Client: A methionine in one of the target's loops lies against my starting minibinder. The target is a bacterial class I cytochrome c.

Target sequence: MKRSAVWLVPWLLVGLIVGCGPTETANPPSSTPSSNKPVVVNIAAGRALFQHVCAYCHGSQGQGGVRMGAPALWGPSGVIKGSSYDNQAALAGFIQQYMPLEAVNGVNPGSLTTSQANNVAAYILQQNK

Starting binder: DEFEKKARELIKKVKKALKGPGGPDSPAVKAAVAEARKFAKENKDREEAHEVLSYLLKLKMKA

Folding the sequences together gives this model.
Amino acid sequence: MKRSAVWLVPWLLVGLIVGCGPTETANPPSSTPSSNKPVVVNIAAGRALFQHVCAYCHGSQGQGGVRMGAPALWGPSGVIKGSSYDNQAALAGFIQQYMPLEAVNGVNPGSLTTSQANNVAAYILQQNK
Amino acid sequence: DEFEKKARELIKKVKKALKGPGGPDSPAVKAAVAEARKFAKENKDREEAHEVLSYLLKLKMKA
Repeated sequence: MKRSAVWLVPWLLVGLIVGCGPTETANPPSSTPSSNKPVVVNIAAGRALFQHVCAYCHGSQGQGGVRMGAPALWGPSGVIKGSSYDNQAALAGFIQQYMPLEAVNGVNPGSLTTSQANNVAAYILQQNK
Repeated sequence: DEFEKKARELIKKVKKALKGPGGPDSPAVKAAVAEARKFAKENKDREEAHEVLSYLLKLKMKA
């Protein structure tokens, strides 16, 4: 019987909860207080890194289909515009977490720094404007 | 046959997870993508394994 009466929180706290707001701050997250804050990026560095690494699969014009079924990143078939990753923080995180899928020109999967991922993301987002 | 069966299972798992609660960043989607990365790593001799992973990440991104 490991699941015990945690459910039996005394009623007396109910009224306090209403005044406290529902954000259970049990999530101590202020991970970046609001991704609304502008991130400083170097788009020229992002372009260079894109051409050095990402273009191997996505094409130098982001057209996709060069290797491994990589999708288009911008243009009529681009998969980023309008997606939940059509923003700086989400795209940079995706790139840092997942790209490249294999080692390319000495860049291993998961090896991009936060700065590099932000720069590449900014470049890709610029192409989707 | 076994490779193709596993690939189809991974695709279905990701599609199902994407329709579920939490969207593309849900634990179910993350776990399914991690399984696909393991599949691609285990099958490095077959480019199709990385193509499957690429397709799944495309689905995640478009969701």

Consultant: That is Met68; here, residues numbered above 63 are the target's. The binder's third helix runs from Met68 and Leu101, past Tyr98 and Phe94, to Val79, Ile80 and Tyr85. Every structure and verdict we discuss is computed, with no laboratory measurement behind it.

Client: Take p.Lys15Glu/p.His50Tyr/p.Lys58Thr. Lys15 has no steady target contact, His50 rests on Met68 and Leu101, and Lys58 on Pro71. What's the effect on binding?

Consultant: Positive, by prediction, making this the current lead. Tyr50 keeps both partners and adds Glu102, while Thr58 only grazes Pro71 and Val79. Binder Arg37 loses its hydrogen bond to the Gln97 backbone. The larger ring may help, but no change is isolated.

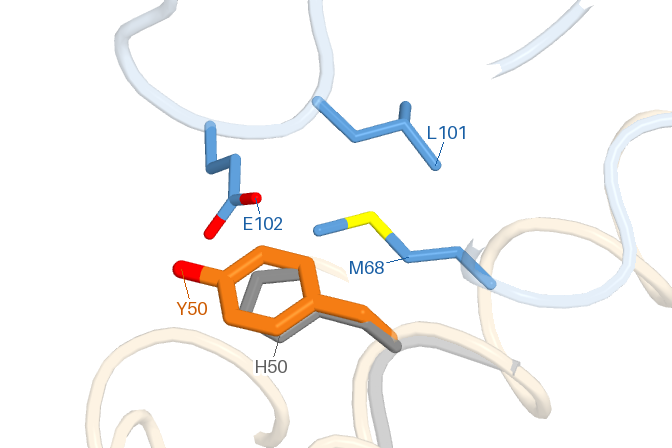
The change p.His50Tyr beside Met68, Leu101 and Glu102, with the old side chain gray, the new orange and target residues blue. Only one of the repeated predictions is pictured each time, with dashes for its possible hydrogen bonds; some don't hold up in repeat predictions, and the text doesn't count them.

Client: Met61 sits against Val79, Ile80, Tyr85 and Phe94. With p.Met61Lys, does the binder hold on any differently?

Consultant: Yes, its predicted hold is far weaker, and no reliable pose emerges. Burying a charge in that greasy patch is probably costly.

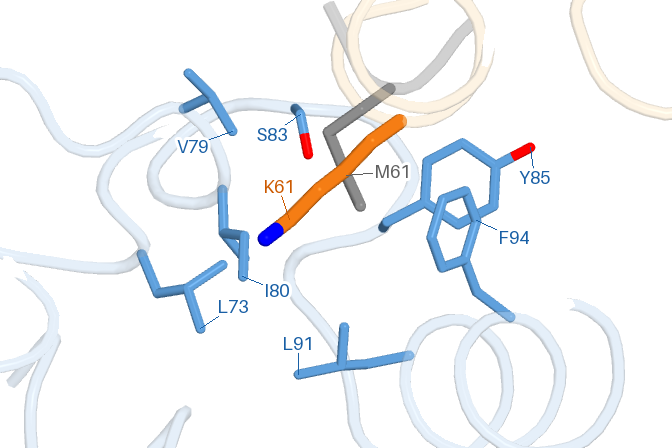
The change p.Met61Lys overlaid near Val79, Ile80, Tyr85 and Phe94.

Client: Lys30 brushes Tyr98, Leu57 lies on Phe94 and Tyr98, and Lys62 meets Val79. True or false: p.Lys30Trp/p.Leu57Ser/p.Lys62Phe costs binding.

Consultant: True, predicted binding falls sharply, leaving the placement uncertain. Serine would remove leucine's oily contact with the aromatic rings, though either bulky newcomer could also interfere.

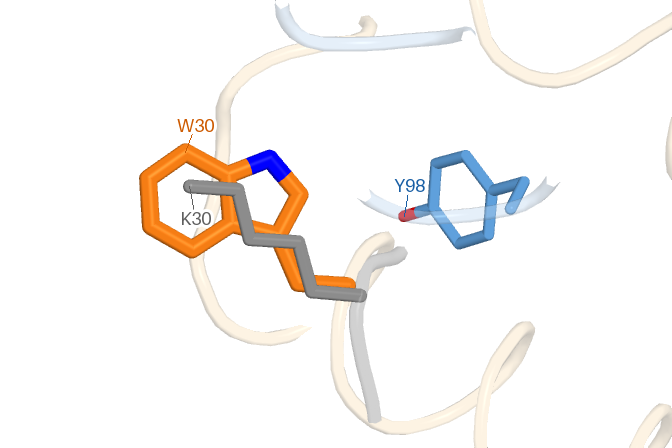
The change p.Lys30Trp overlaid near Tyr98.

Client: Glu51 touches Met68, Ser54 hydrogen-bonds to the Met68 and Gly69 backbone, and Lys60 bonds to Tyr85 while lying on Phe94 and Tyr98. I suggest p.Glu51Leu/p.Ser54Thr/p.Lys60Asp impairs recognition. True?

Consultant: True, modelled recognition is badly impaired, with no dependable pose. Threonine's extra methyl may crowd the loop, and aspartate lacks lysine's reach, but the causes can't be separated.

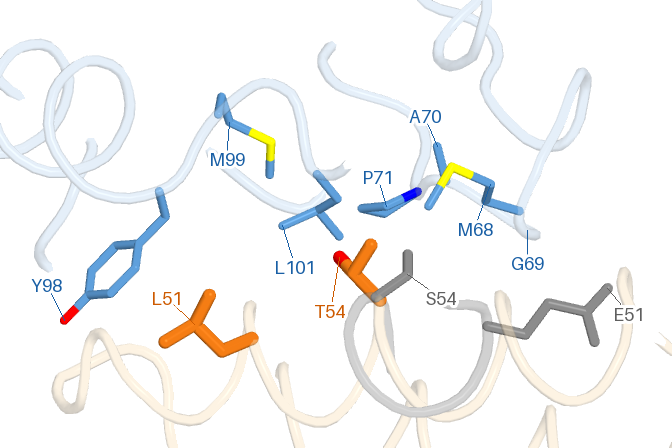
The changes p.Ser54Thr/p.Glu51Leu near Met68, Gly69 and Leu101.

Client: What's the effect of p.Val14Thr/p.Lys44Arg/p.Met61Ile? Of the old residues, only Met61 steadily touches the target, at that greasy patch.

Consultant: Positive in the prediction, so it becomes the current lead. Ile61 contacts Val79, Tyr85 and Phe94, Arg44 just reaches Glu102, and binder Pro24 eases off Tyr85. Isoleucine keeps the patch nonpolar, which likely suits it, though the credit may be shared.

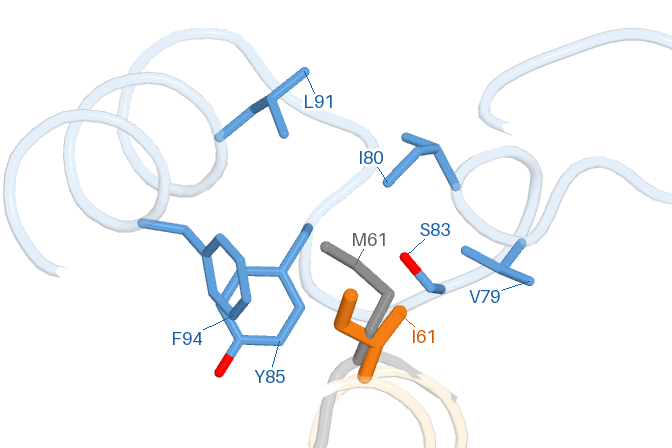
The change p.Met61Ile among Val79, Ile80, Tyr85 and Phe94.

Client: Lys60 bonds to Tyr85 and leans on Tyr98. Does p.Lys60Ile alter the hold?

Consultant: Not really; it is predicted to be about the same, so the lead stays. Ile60 lies against Tyr85 without the bond, and Arg37 gains one to the Leu101 backbone. Lysine's bond appears dispensable.

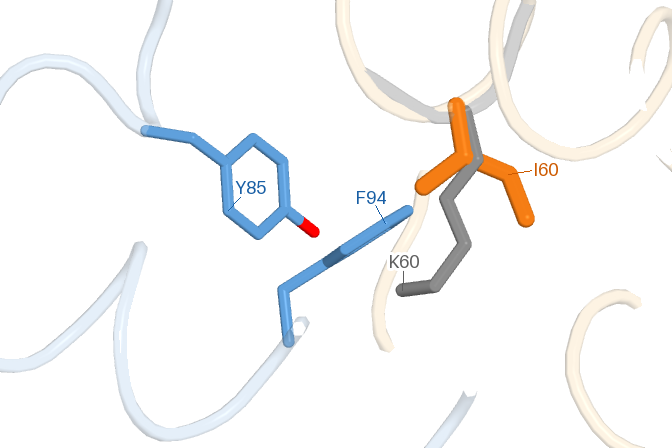
The change p.Lys60Ile overlaid beside Tyr85 and Phe94.

Client: Glu47 forms a salt bridge with Arg67, touches Met68 and bonds to its backbone. Leu57 covers Phe94 and Tyr98; Ile61 meets Val79, Tyr85 and Phe94. True or false: p.Glu47Trp/p.Leu57Tyr/p.Ile61Leu loses binding.

Consultant: True, the computed loss is large, and the binder has no clear placement. Tryptophan gives up the charge pairing and tyrosine may be too big at 57; either could contribute.

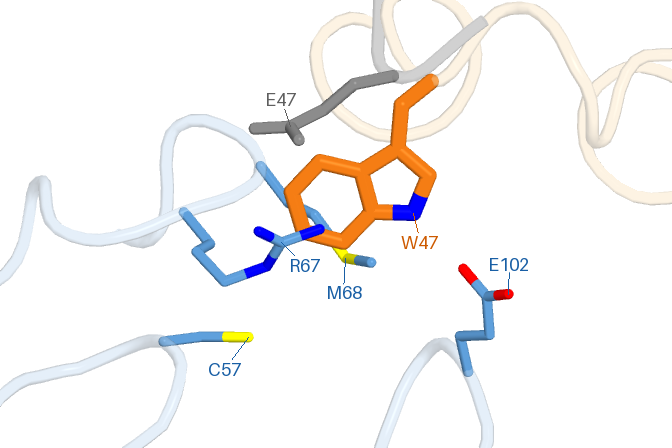
The change p.Glu47Trp overlaid near Arg67, Met68 and Glu102.

Client: Phe39, in the second helix, has no lasting target contact. Would p.Phe39Trp impair recognition?

Consultant: No, recognition is expected to improve, and this is now the current lead. Trp39 makes no steady contact either, so the interface doesn't explain it. It might support the binder's own fold.

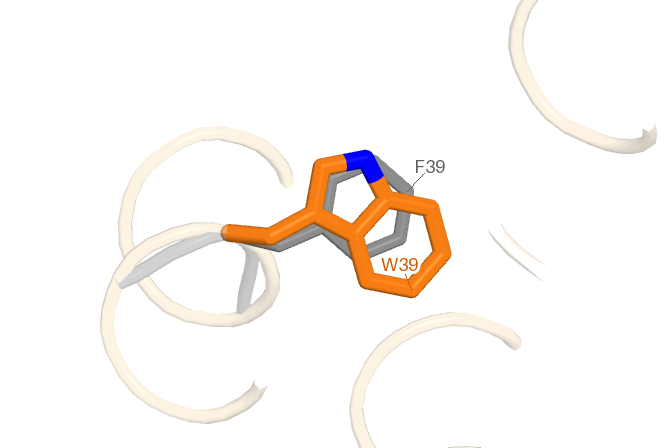
The change p.Phe39Trp, with no target residue close enough to draw.

Client: Pro24 skims Tyr85, Val33 touches Tyr98, and Lys60 bonds to Tyr85 while lying along it, Phe94 and Tyr98. A verdict on p.Pro24Lys/p.Val33Ala/p.Lys60Ile?

Consultant: Negative, as predicted binding goes. Lys24 rests on Tyr85 and Ala33 still meets Tyr98, but Ile60 scarcely reaches the rings. Binder Asp25 loses its bond to Tyr85, and Glu47 lets go of Met68. Since Ile60 alone is tolerated in an earlier lead, I suspect the other changes or the combination.

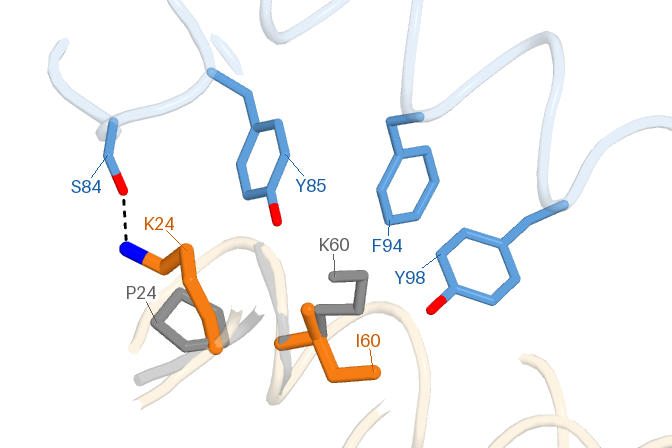
The changes p.Lys60Ile/p.Pro24Lys overlaid near Ser84, Tyr85, Phe94 and Tyr98.

Client: If we swap in p.Asp1Ser/p.Lys12Glu/p.Glu35Asp, where no old residue steadily meets the target, is the hold different?

Consultant: Yes, the modelled hold is better, and this candidate takes over as the current lead. The new residues also stay off the target, so contacts offer no explanation.

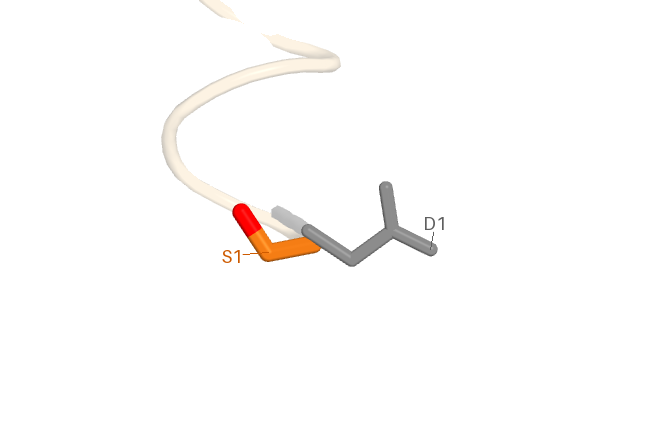
The change p.Asp1Ser, with no target residue in drawing range.

Client: Lys41, in the second helix, has no regular target partner. True or false: p.Lys41Glu sacrifices some binding.

Consultant: False, predicted binding is retained, and the lead is unchanged. Glu41 finds no partner either. Arg37 trades contact with Tyr98 for a bond to the Leu101 backbone, and Arg44 loses a salt bridge with Glu102, apparently with little net effect.

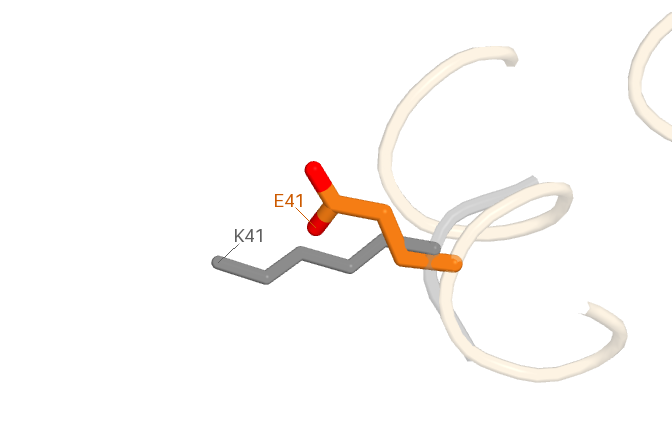
The change p.Lys41Glu, with no target residue near enough to show.

Client: Tyr50 contacts Met68, Leu101 and Glu102, hydrogen-bonding to the last. Glu51 touches Met68, and Ile61 occupies the Val79, Ile80, Tyr85 and Phe94 patch. Is it true that p.Tyr50Phe/p.Glu51Asp/p.Ile61Leu impairs recognition?

Consultant: True, severely so in the prediction, which yields no trustworthy pose. Conservative as they look, these changes remove a hydroxyl, shorten a side chain and move a branch. Any of those might spoil the fit.

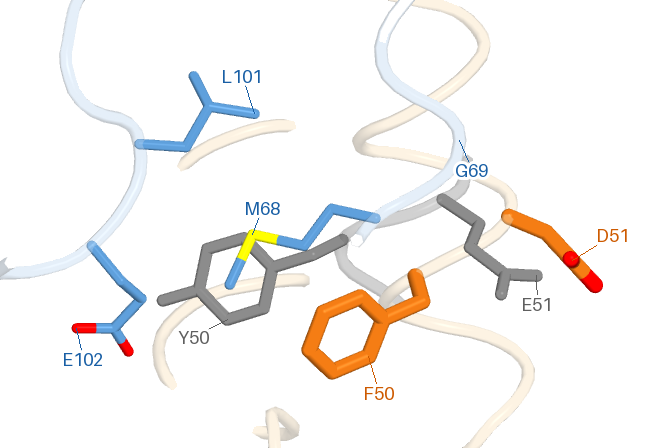
The changes p.Tyr50Phe/p.Glu51Asp overlaid near Met68, Gly69, Leu101 and Glu102.

Client: What about the effect of p.Glu51Asn/p.Lys60Glu/p.Ile61Pro? Glu51 meets Met68, Lys60 the aromatic rings, and Ile61 the greasy patch.

Consultant: Strongly negative, by prediction, with the pose unresolved. Proline probably distorts the helix at the patch, although the charge reversal at 60 and the shorter residue at 51 are suspects too.

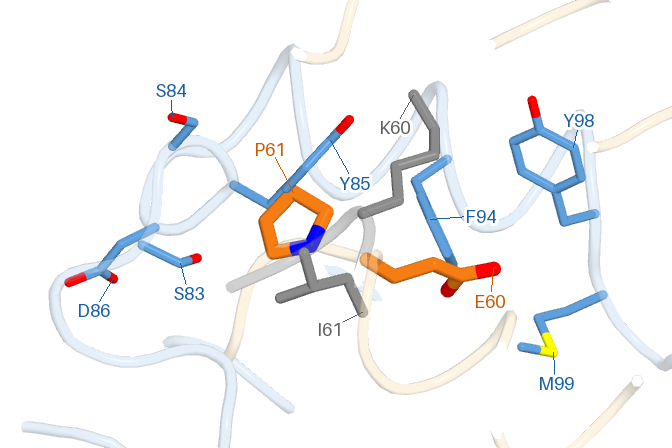
The changes p.Lys60Glu/p.Ile61Pro overlaid near Tyr85, Phe94 and Tyr98.

Client: Pro24 grazes Tyr85, Arg44 pairs with Glu102, and Glu47 touches Met68 and bonds to its backbone. Does p.Pro24Glu/p.Arg44Leu/p.Glu47Asp shift the hold?

Consultant: Yes, much of the expected hold goes, and no convincing pose remains. Aspartate may fall short of Met68, and leucine can't form the salt bridge, though Glu41's tolerated loss of that bridge argues against blaming it alone.

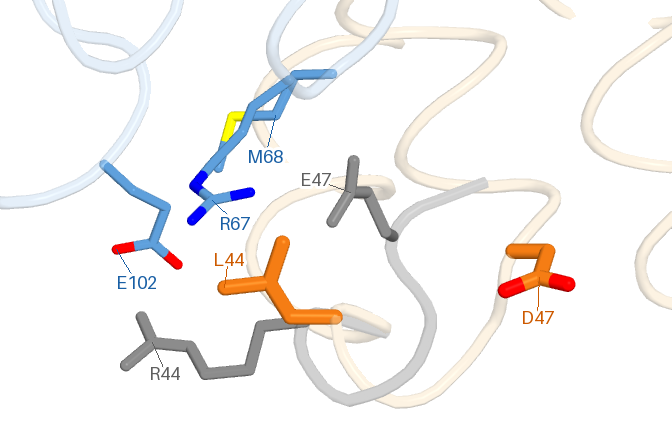
The changes p.Glu47Asp/p.Arg44Leu overlaid near Arg67, Met68 and Glu102.

Client: Ser54 hydrogen-bonds to the Met68 backbone. True or false: p.Ser54Ile costs binding.

Consultant: True, predicted binding drops steeply, with no credible placement. Isoleucine removes the hydroxyl and adds bulk against the loop. The earlier threonine candidate keeps a hydroxyl and also fares badly, so crowding may matter, although other changes accompany it.

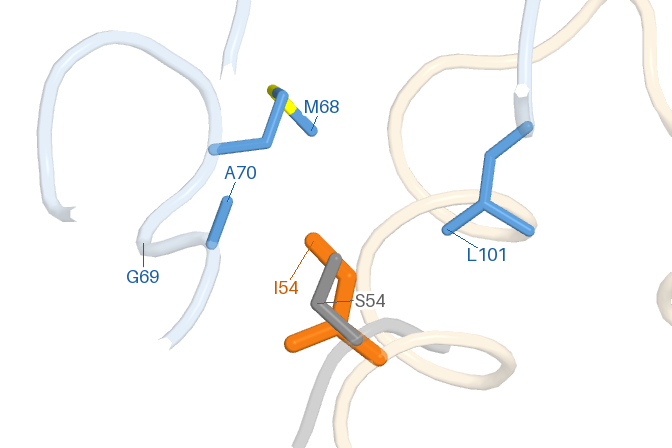
The change p.Ser54Ile near Met68, Gly69, Ala70 and Leu101.

Client: Pro27 and Asp35 lack steady target contacts; Lys60 bonds to Tyr85 and lines the rings. I suggest p.Pro27Glu/p.Asp35Glu/p.Lys60Ile impairs recognition. True?

Consultant: Not true; computed recognition stays steady, and we keep the lead. Ile60 touches Tyr85, while neither glutamate engages. Asp25 loses its Tyr85 bond, and Arg37 leaves Tyr98 for the Leu101 backbone. Again, isoleucine seems an adequate substitute at 60.

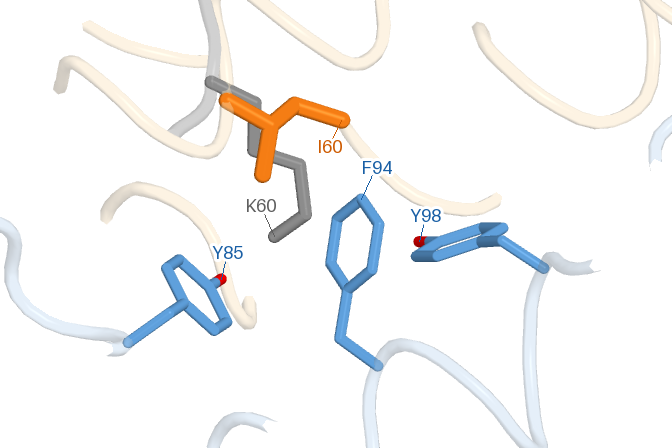
The change p.Lys60Ile beside Tyr85, Phe94 and Tyr98.

Client: Leu56, in the third helix, has no consistent target contact. p.Leu56Val?

Consultant: Positive, the prediction says, so it becomes the current lead. Val56 also stays off the target, leaving the gain unexplained by contacts.

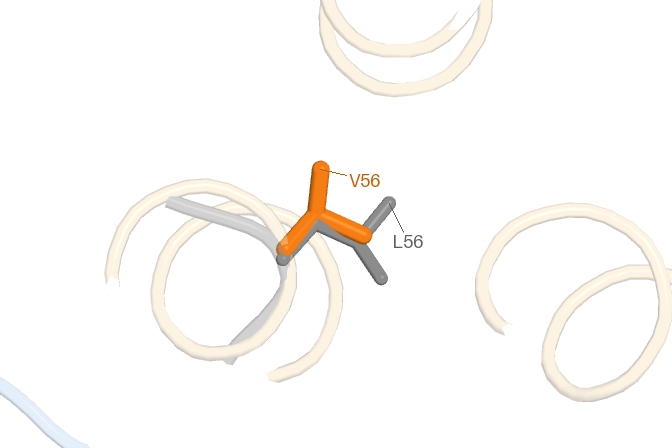
The change p.Leu56Val, with no target residue close enough to appear.

Client: Which design comes out best overall?

Consultant: That one, with a confidently modelled interface and far better predicted binding than the start. It carries p.Asp1Ser/p.Lys12Glu/p.Val14Thr/p.Lys15Glu/p.Glu35Asp/p.Phe39Trp/p.Lys44Arg/p.His50Tyr/p.Leu56Val/p.Lys58Thr/p.Met61Ile.

Final binder: SEFEKKARELIEKTEKALKGPGGPDSPAVKAAVADARKWAKENRDREEAYEVLSYVLTLKIKA

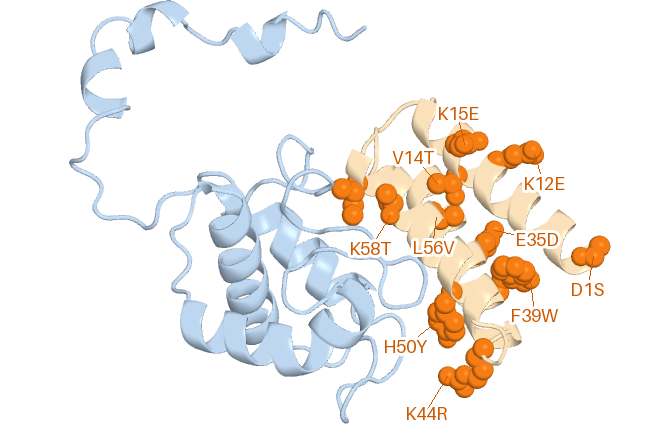
The whole final complex, with the target pale blue, the binder pale orange and side chains differing from the start as orange spheres.

Client: So what does this target want from a binder?

Consultant: The predictions favor a helix that is polar by the Met68 loop and greasy farther along. They favor small Ser54 bonding to that loop's backbone, long acidic Glu47 reaching Arg67 and Met68, Glu51 against Met68, and Tyr50 over Met68 and Leu101, with Leu53 also on Leu101. Beyond these, nonpolar Leu57 covers Phe94 and Tyr98, and Ile61 meets Val79, Ile80, Tyr85 and Phe94. Position 60 accepts lysine or isoleucine, while Asp25, Val33 and Arg37 add support at Tyr85, Tyr98 and Gln97.

The clearest things to avoid are lysine at 61 and isoleucine's greasy bulk at 54. Acids at 60, proline or leucine at 61, and replacements for Glu47, Glu51 or Leu57 also look unfavorable, though only as parts of combined changes.